Interviewer: The target is the ribosomal processing cysteine protease Prp from Vagococcus: MIDVAFTHNKQHQIVAFEMSGHAGSGPCGYDIVCAACSALSINTVNSISQLANFDLIVEVDDGYLFATLPEDITKEQLKISQILLSSLLIGLDEIEKEYSQFIQVTKN

The starting nanobody, numbered sequentially along its chain, is: QVQLQESGGGLVQAGGSLRLSCAVSGITISTYDMYWYRQAPGKQRELVAIIDTDGLTLYADSAKGRFTISRDNTKNTVYLQMDNLKPEDTAVYYCNAEGIVREYWGQGTQVTVSS

Here is the predicted structure of the unmutated complex.
């Protein structure tokens, strides 16, 4: 199972997401659920870099991704990041609806 | 290391005034919303006042008209001016810094208002 957790601040803004786990028995890259989650998360990280002009703070390991906002971003950068992070959440929620046995999305 | 150090508490008679200070190190408060909370014995911690990064203020009903929050970003310090103090204002007062991702708390300063 892939576990996805989104963390919100007191203003209900998404400030971090964490993606971890083995879809049923092994590392990502052997089924379409792992591939879809990886593509969405990577696209979100890259899109924030290119469209919001700042980088998420990212920790990556085998079967693990953690990404969080830095504190030193502008209000405009924060606004753009919220659109892109919300898009990620929407996409992962839709995958969870269809593949609930393989992915769980938790909203903090 | 981030540290919020409150000072200026103490014992005061009803109707008196105190000025609390929160000296901050390890972060620059200019990008943080700054808060004062208080907690009386046996009660939940409650909001007293907010000052945001733009200098806009919000007060709890119990504090309106008597308390004034302010910030001095050049001294990295937040203040709470407390006037016309009442015995029900007796509490530990906490400074809080809220960023986008992280928040920080001070250890608190005791305010005691005698009748």
């Amino acid at each position: 199972m892939i576990d996805v957790a989104f963390t919100h601040n007191k203003q209900h803004q998404i400030v971090a997401f964490e993606m971890s786990g083995h879809a049923g028995s092994g590392p990502c890259g052997y089924d379409i659920v792992c591939a879809a989650c990886s593509a969405l998360s990577i696209n979100t990280v890259n899109s924030i870099s290119q469209l919001a002009n700042f980088d998420l703070i990212v920790e990556v390991d085998d079967g693990y991704l953690f990404a969080t906002l830095p504190e030193d971003i502008t209000k405009e950068q924060l606004k753009i990041s919220q659109i892109l992070l919300s898009s990620l959440l929407i996409g992962l929620d839709e995958i969870e609806k269809e593949y609930s046995q393989f992915i769980q999305v938790t909203k903090n | 290391q981030v540290q919020l150090q409150e000072s200026g508490g103490g014992l005061v008679q009803a109707g008196g005034s105190l000025r609390l200070s929160c000296a901050v190190s390890g972060i620059t408060i200019s990008t943080y919303d700054m808060y004062w909370y208080r907690q009386a014995p046996g009660k939940q911690r409650e909001l007293v006042a907010i000052i945001d990064t733009d200098g806009l203020t919000l007060y709890a009903d119990s504090a309106k008209g008597r308390f004034t929050i302010s910030r001095d970003n050049t001294k990295n310090t937040v203040y709470l001016q407390m006037d016309n103090l009442k015995p029900e204002d007796t509490a530990v007062y906490y400074c809080n810094a809220e960023g986008i991702v992280r928040e920080y708390w001070g250890q608190g300063t005791q305010v005691t208002v005698s009748s």

Designer: All structures and binding effects here are computed, and would take experiments to confirm.

Interviewer: The starting design is our reference. What do E98Y and I100T do in its CDR3?

Designer: They bring a large predicted loss, with no reliable pose. In the reference, E98 forms a salt bridge with the target's K10, and I100 rests against its L69, I73 and L78. Losing either the charge or the hydrophobic bulk could be responsible.

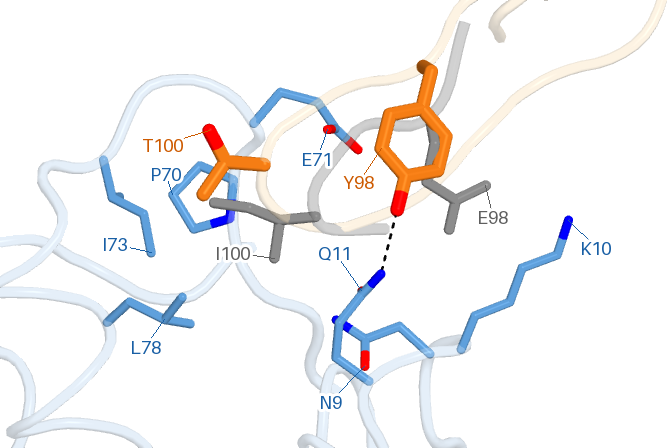
I100T and E98Y near the target's K10, I73 and L78, with old side chains gray, new ones orange and target residues blue. Here and below, any dashes link polar atoms that lie close in one sampled model; the description keeps to bonds found in a majority of the models.

Interviewer: And Y104F, also in CDR3?

Designer: It is predicted to be neutral and is not kept. Neither ring holds a lasting contact with the target, although the binder's R102 gains a salt bridge to the target's E71.

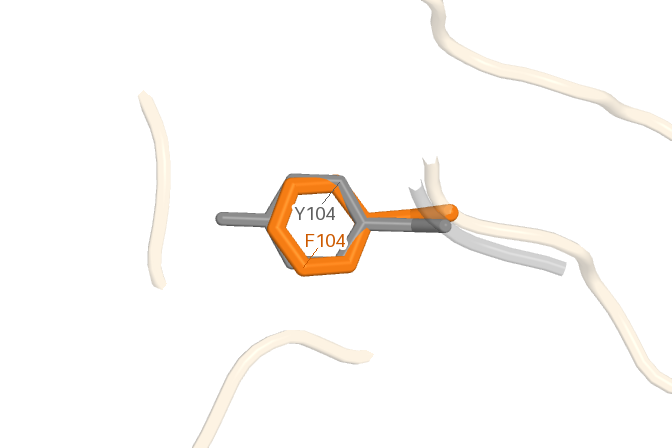
Y104F, with no target residue near enough to draw.

Interviewer: What about V101S?

Designer: The modelled interface deteriorates, and the pose becomes uncertain. Valine lies against the target's L69 while its backbone hydrogen-bonds to E71. Serine could offer the same backbone, so it probably covers too little surface.

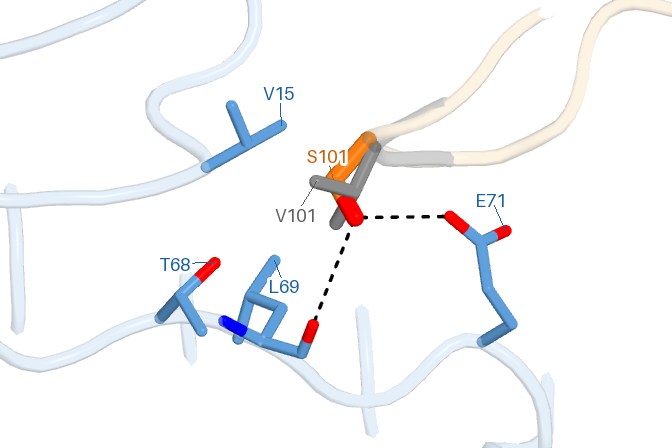
V101S beside the target's V15, T68, L69 and E71.

Interviewer: Next come V101F and E103Q.

Designer: The pair is computed to be strongly unfavorable, with no dependable placement. Glutamine lacks the charge for E103's salt bridge with the target's K10, and phenylalanine may crowd L69. Their effects can't be separated.

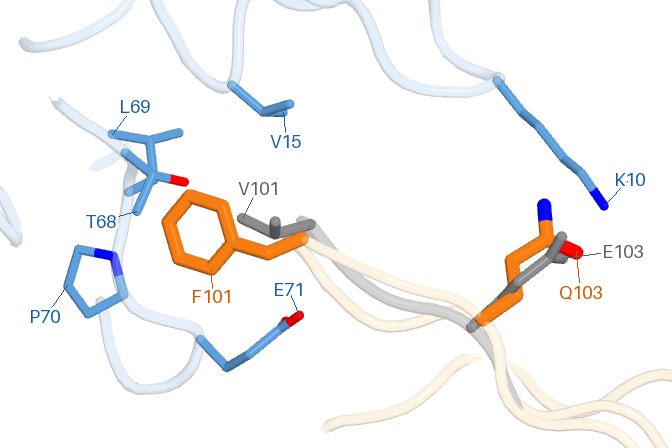
V101F and E103Q laid onto the earlier pose, near the target's K10, L69 and E71.

Interviewer: How about T31V in CDR1, with I100L?

Designer: That is a predicted gain, and the variant becomes the reference. T31 had no stable contact, whereas valine sits against the target's D72, and the neighboring binder residue Y32 now meets E71. Leucine preserves isoleucine's packing and its backbone hydrogen bonds to the target's N9 and E71. The added CDR1 contact may explain the gain, but neither substitution is isolated.

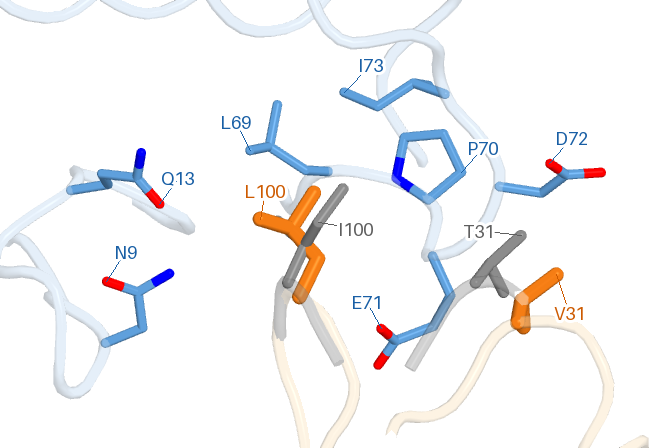
I100L and T31V with the target's N9, L69, E71, D72 and I73.

Interviewer: What happens with L100R and R102P?

Designer: The modelled interface deteriorates sharply, leaving no credible pose. Arginine brings charge to a hydrophobic patch. Proline restricts the loop and has no amide hydrogen, which may cost R102's backbone bond to the target's E71.

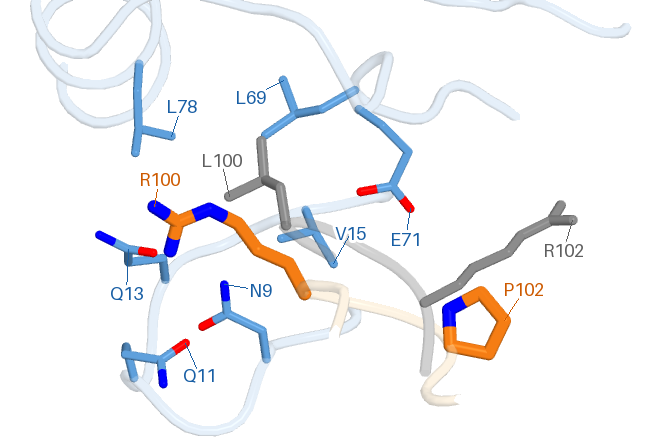
L100R and R102P laid onto the earlier pose, near the target's L69, E71 and L78.

Interviewer: And Y32I with G99P?

Designer: They are predicted to be highly deleterious, and the binder finds no clear position. Y32 leaned on the target's E71, which G99 only grazed. Isoleucine may not reach as far, or proline may forbid a loop shape that glycine allows.

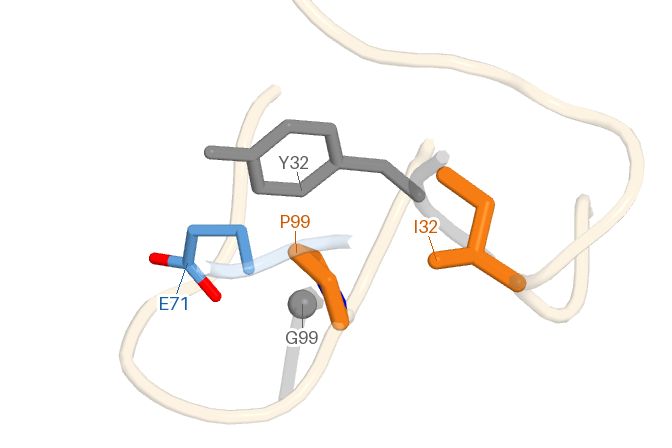
G99P and Y32I beside the target's E71.

Interviewer: Then L100N and R102F?

Designer: A large predicted loss comes with a shifted pose. Asparagine hydrogen-bonds to the target's I73 backbone and touches K75, but leucine's hydrophobic packing and backbone bonds are gone. F102 lies against the target's V15 and E71, while the backbone of the binder's V101 switches from E71 to N9. The new contacts apparently can't replace the old arrangement.

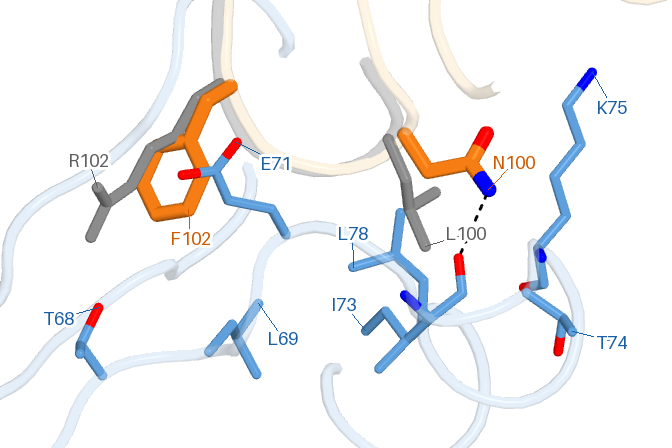
L100N and R102F near the target's E71, I73 and K75, with the old binder laid onto the new pose.

Interviewer: What do V101H and E103D give?

Designer: The modelled interface improves, making this the reference. Histidine keeps valine's contacts with the target's V15 and E71, and trades packing on L69 for hydrogen bonds to T68 and the L69 backbone. The shorter aspartate still pairs with K10. Elsewhere, the binder's T28 gains hydrogen bonds to D72 and V31 reaches I73, while Y32 and R102 lose contacts with E71. Histidine's polar ring plausibly suits the exposed backbone, though the pair shares the credit.

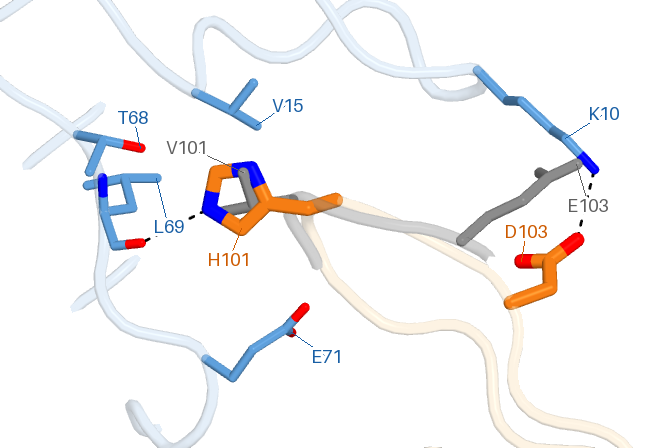
V101H and E103D with the target's K10, V15, T68, L69 and E71.

Interviewer: What about T28N in CDR1?

Designer: The predictions show essentially no change, so threonine stays. The side-chain hydrogen bond to the target's D72 disappears while the backbone one persists, suggesting that the hydroxyl adds little.

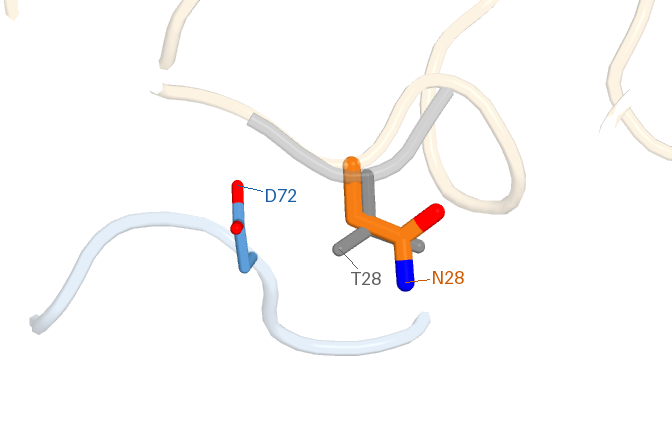
T28N beside the target's D72.

Interviewer: And L100S with D103W?

Designer: These are computed to be very unfavorable, and no convincing pose emerges. Serine is too small to cover the target's L69, I73 and L78, and tryptophan can't form a salt bridge with K10. Either might be enough.

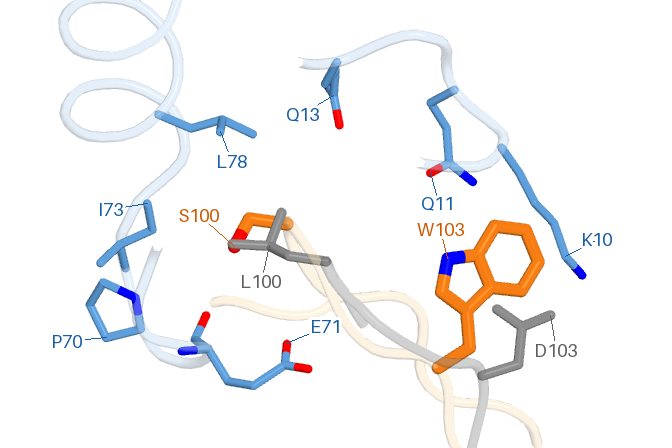
L100S and D103W laid onto the earlier pose, near the target's K10, I73 and L78.

Interviewer: How do G99N and D103E fare?

Designer: The predicted loss is large, with the pose unresolved. Glutamate at 103 paired with the target's K10 in earlier references, so suspicion falls on replacing glycine. Its slight contact with E71 doesn't explain the result, but the loop may need its flexibility.

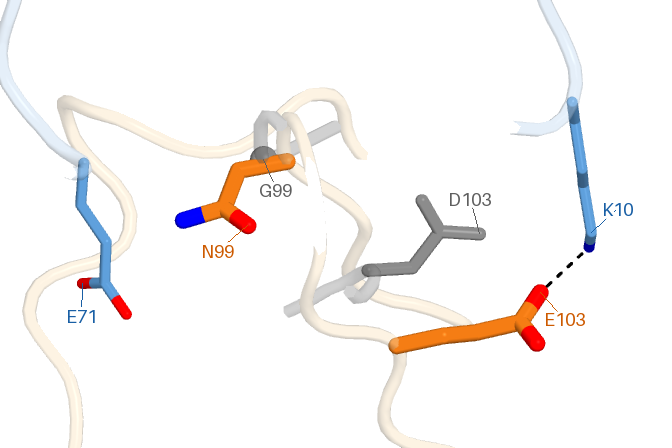
D103E and G99N near the target's K10 and E71.

Interviewer: Now L100S with H101F?

Designer: Together they are predicted to be severely deleterious, without a trustworthy pose. Serine removes most of leucine's hydrophobic surface, and phenylalanine's ring can't reproduce histidine's hydrogen bonds to the target's T68 and L69.

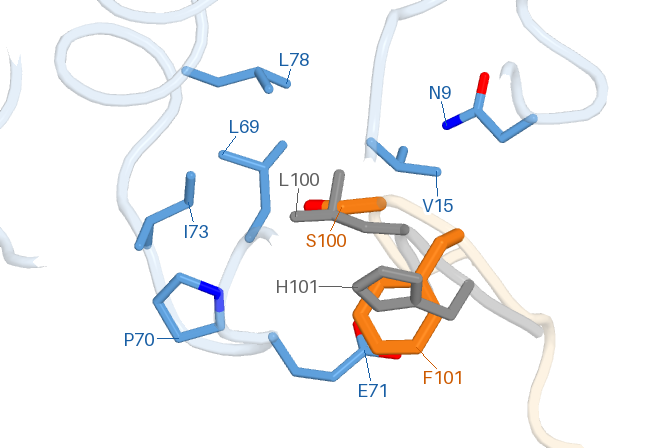
L100S and H101F laid onto the earlier pose, near the target's V15, L69, I73 and L78.

Interviewer: What does D33V do in CDR1?

Designer: It is computed to be unfavorable. D33 forms a salt bridge with K75 on a target helix, whereas valine makes no lasting contact. D54 in the binder's CDR2 takes over the pairing, but apparently doesn't fully compensate.

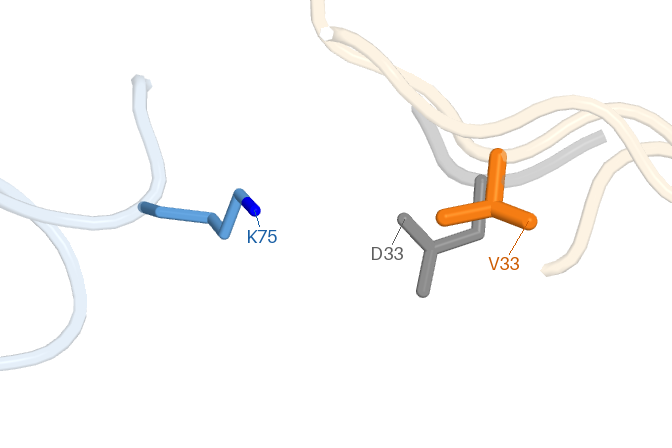
D33V beside the target's K75.

Interviewer: And Y104F on the present reference?

Designer: Here it is predicted to be beneficial and is carried forward. Y104 now packs against the target's E71 and hydrogen-bonds to it, and phenylalanine keeps only the packing. The contacts don't explain why that helps. Still, a substitution that was neutral without steady target contact can matter once its surroundings change.

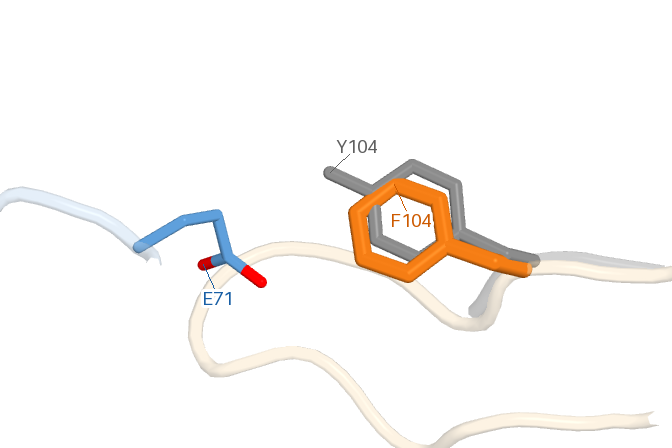
Y104F beside the target's E71.

Interviewer: What about T53D in CDR2, with L100F?

Designer: The modelled interface deteriorates greatly, and the binder's placement is uncertain. T53 only brushes the target's K75, so an aspartate might attract that lysine, but any benefit is hidden. Phenylalanine may be too bulky for leucine's site, though this pair can't establish that.

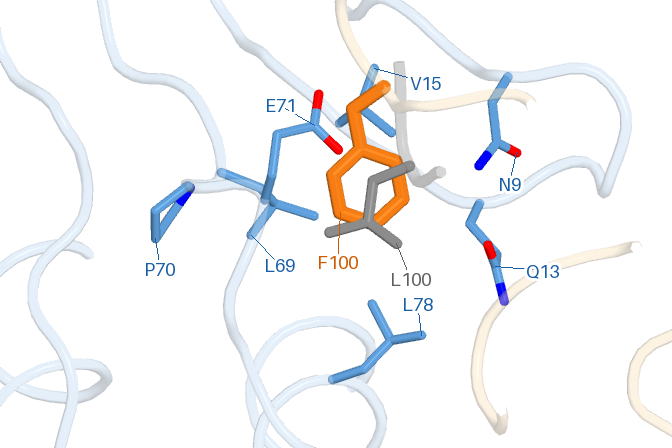
L100F among the target's N9, V15, L69, E71 and L78.

Interviewer: Which design is best overall?

Designer: The one carrying T31V, I100L, V101H, E103D and Y104F. It shows a large predicted gain over the start, with moderate confidence in its interface: QVQLQESGGGLVQAGGSLRLSCAVSGITISVYDMYWYRQAPGKQRELVAIIDTDGLTLYADSAKGRFTISRDNTKNTVYLQMDNLKPEDTAVYYCNAEGLHRDFWGQGTQVTVSS

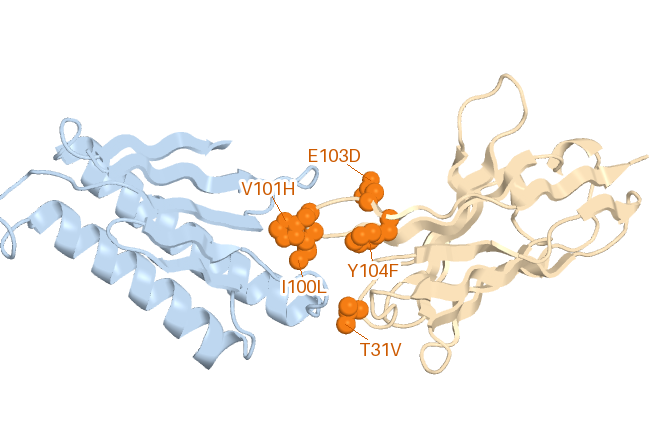
The final complex, with the target pale blue, the binder pale orange and substituted side chains as orange spheres.

Interviewer: What does this target want from a binder?

Designer: The predictions favor a CDR3 that hydrogen-bonds through its backbone to the target's N9 and E71, with leucine or isoleucine at 100 against L69, I73 and L78. They favor histidine at 101, reaching T68 and the L69 backbone, and phenylalanine at 104 against E71. Acids at 103 and 33 pair with the target's K10 and K75. In CDR1, V31 and Y32 cover the target loop from E71 to T74, while 28 accepts threonine or asparagine.

The predictions disfavor serine at 101 and valine at 33. They also argue against polar or bulky residues at 100, phenylalanine at 101, an uncharged 103, proline at 102 and replacing G99, though those warnings rest on paired substitutions.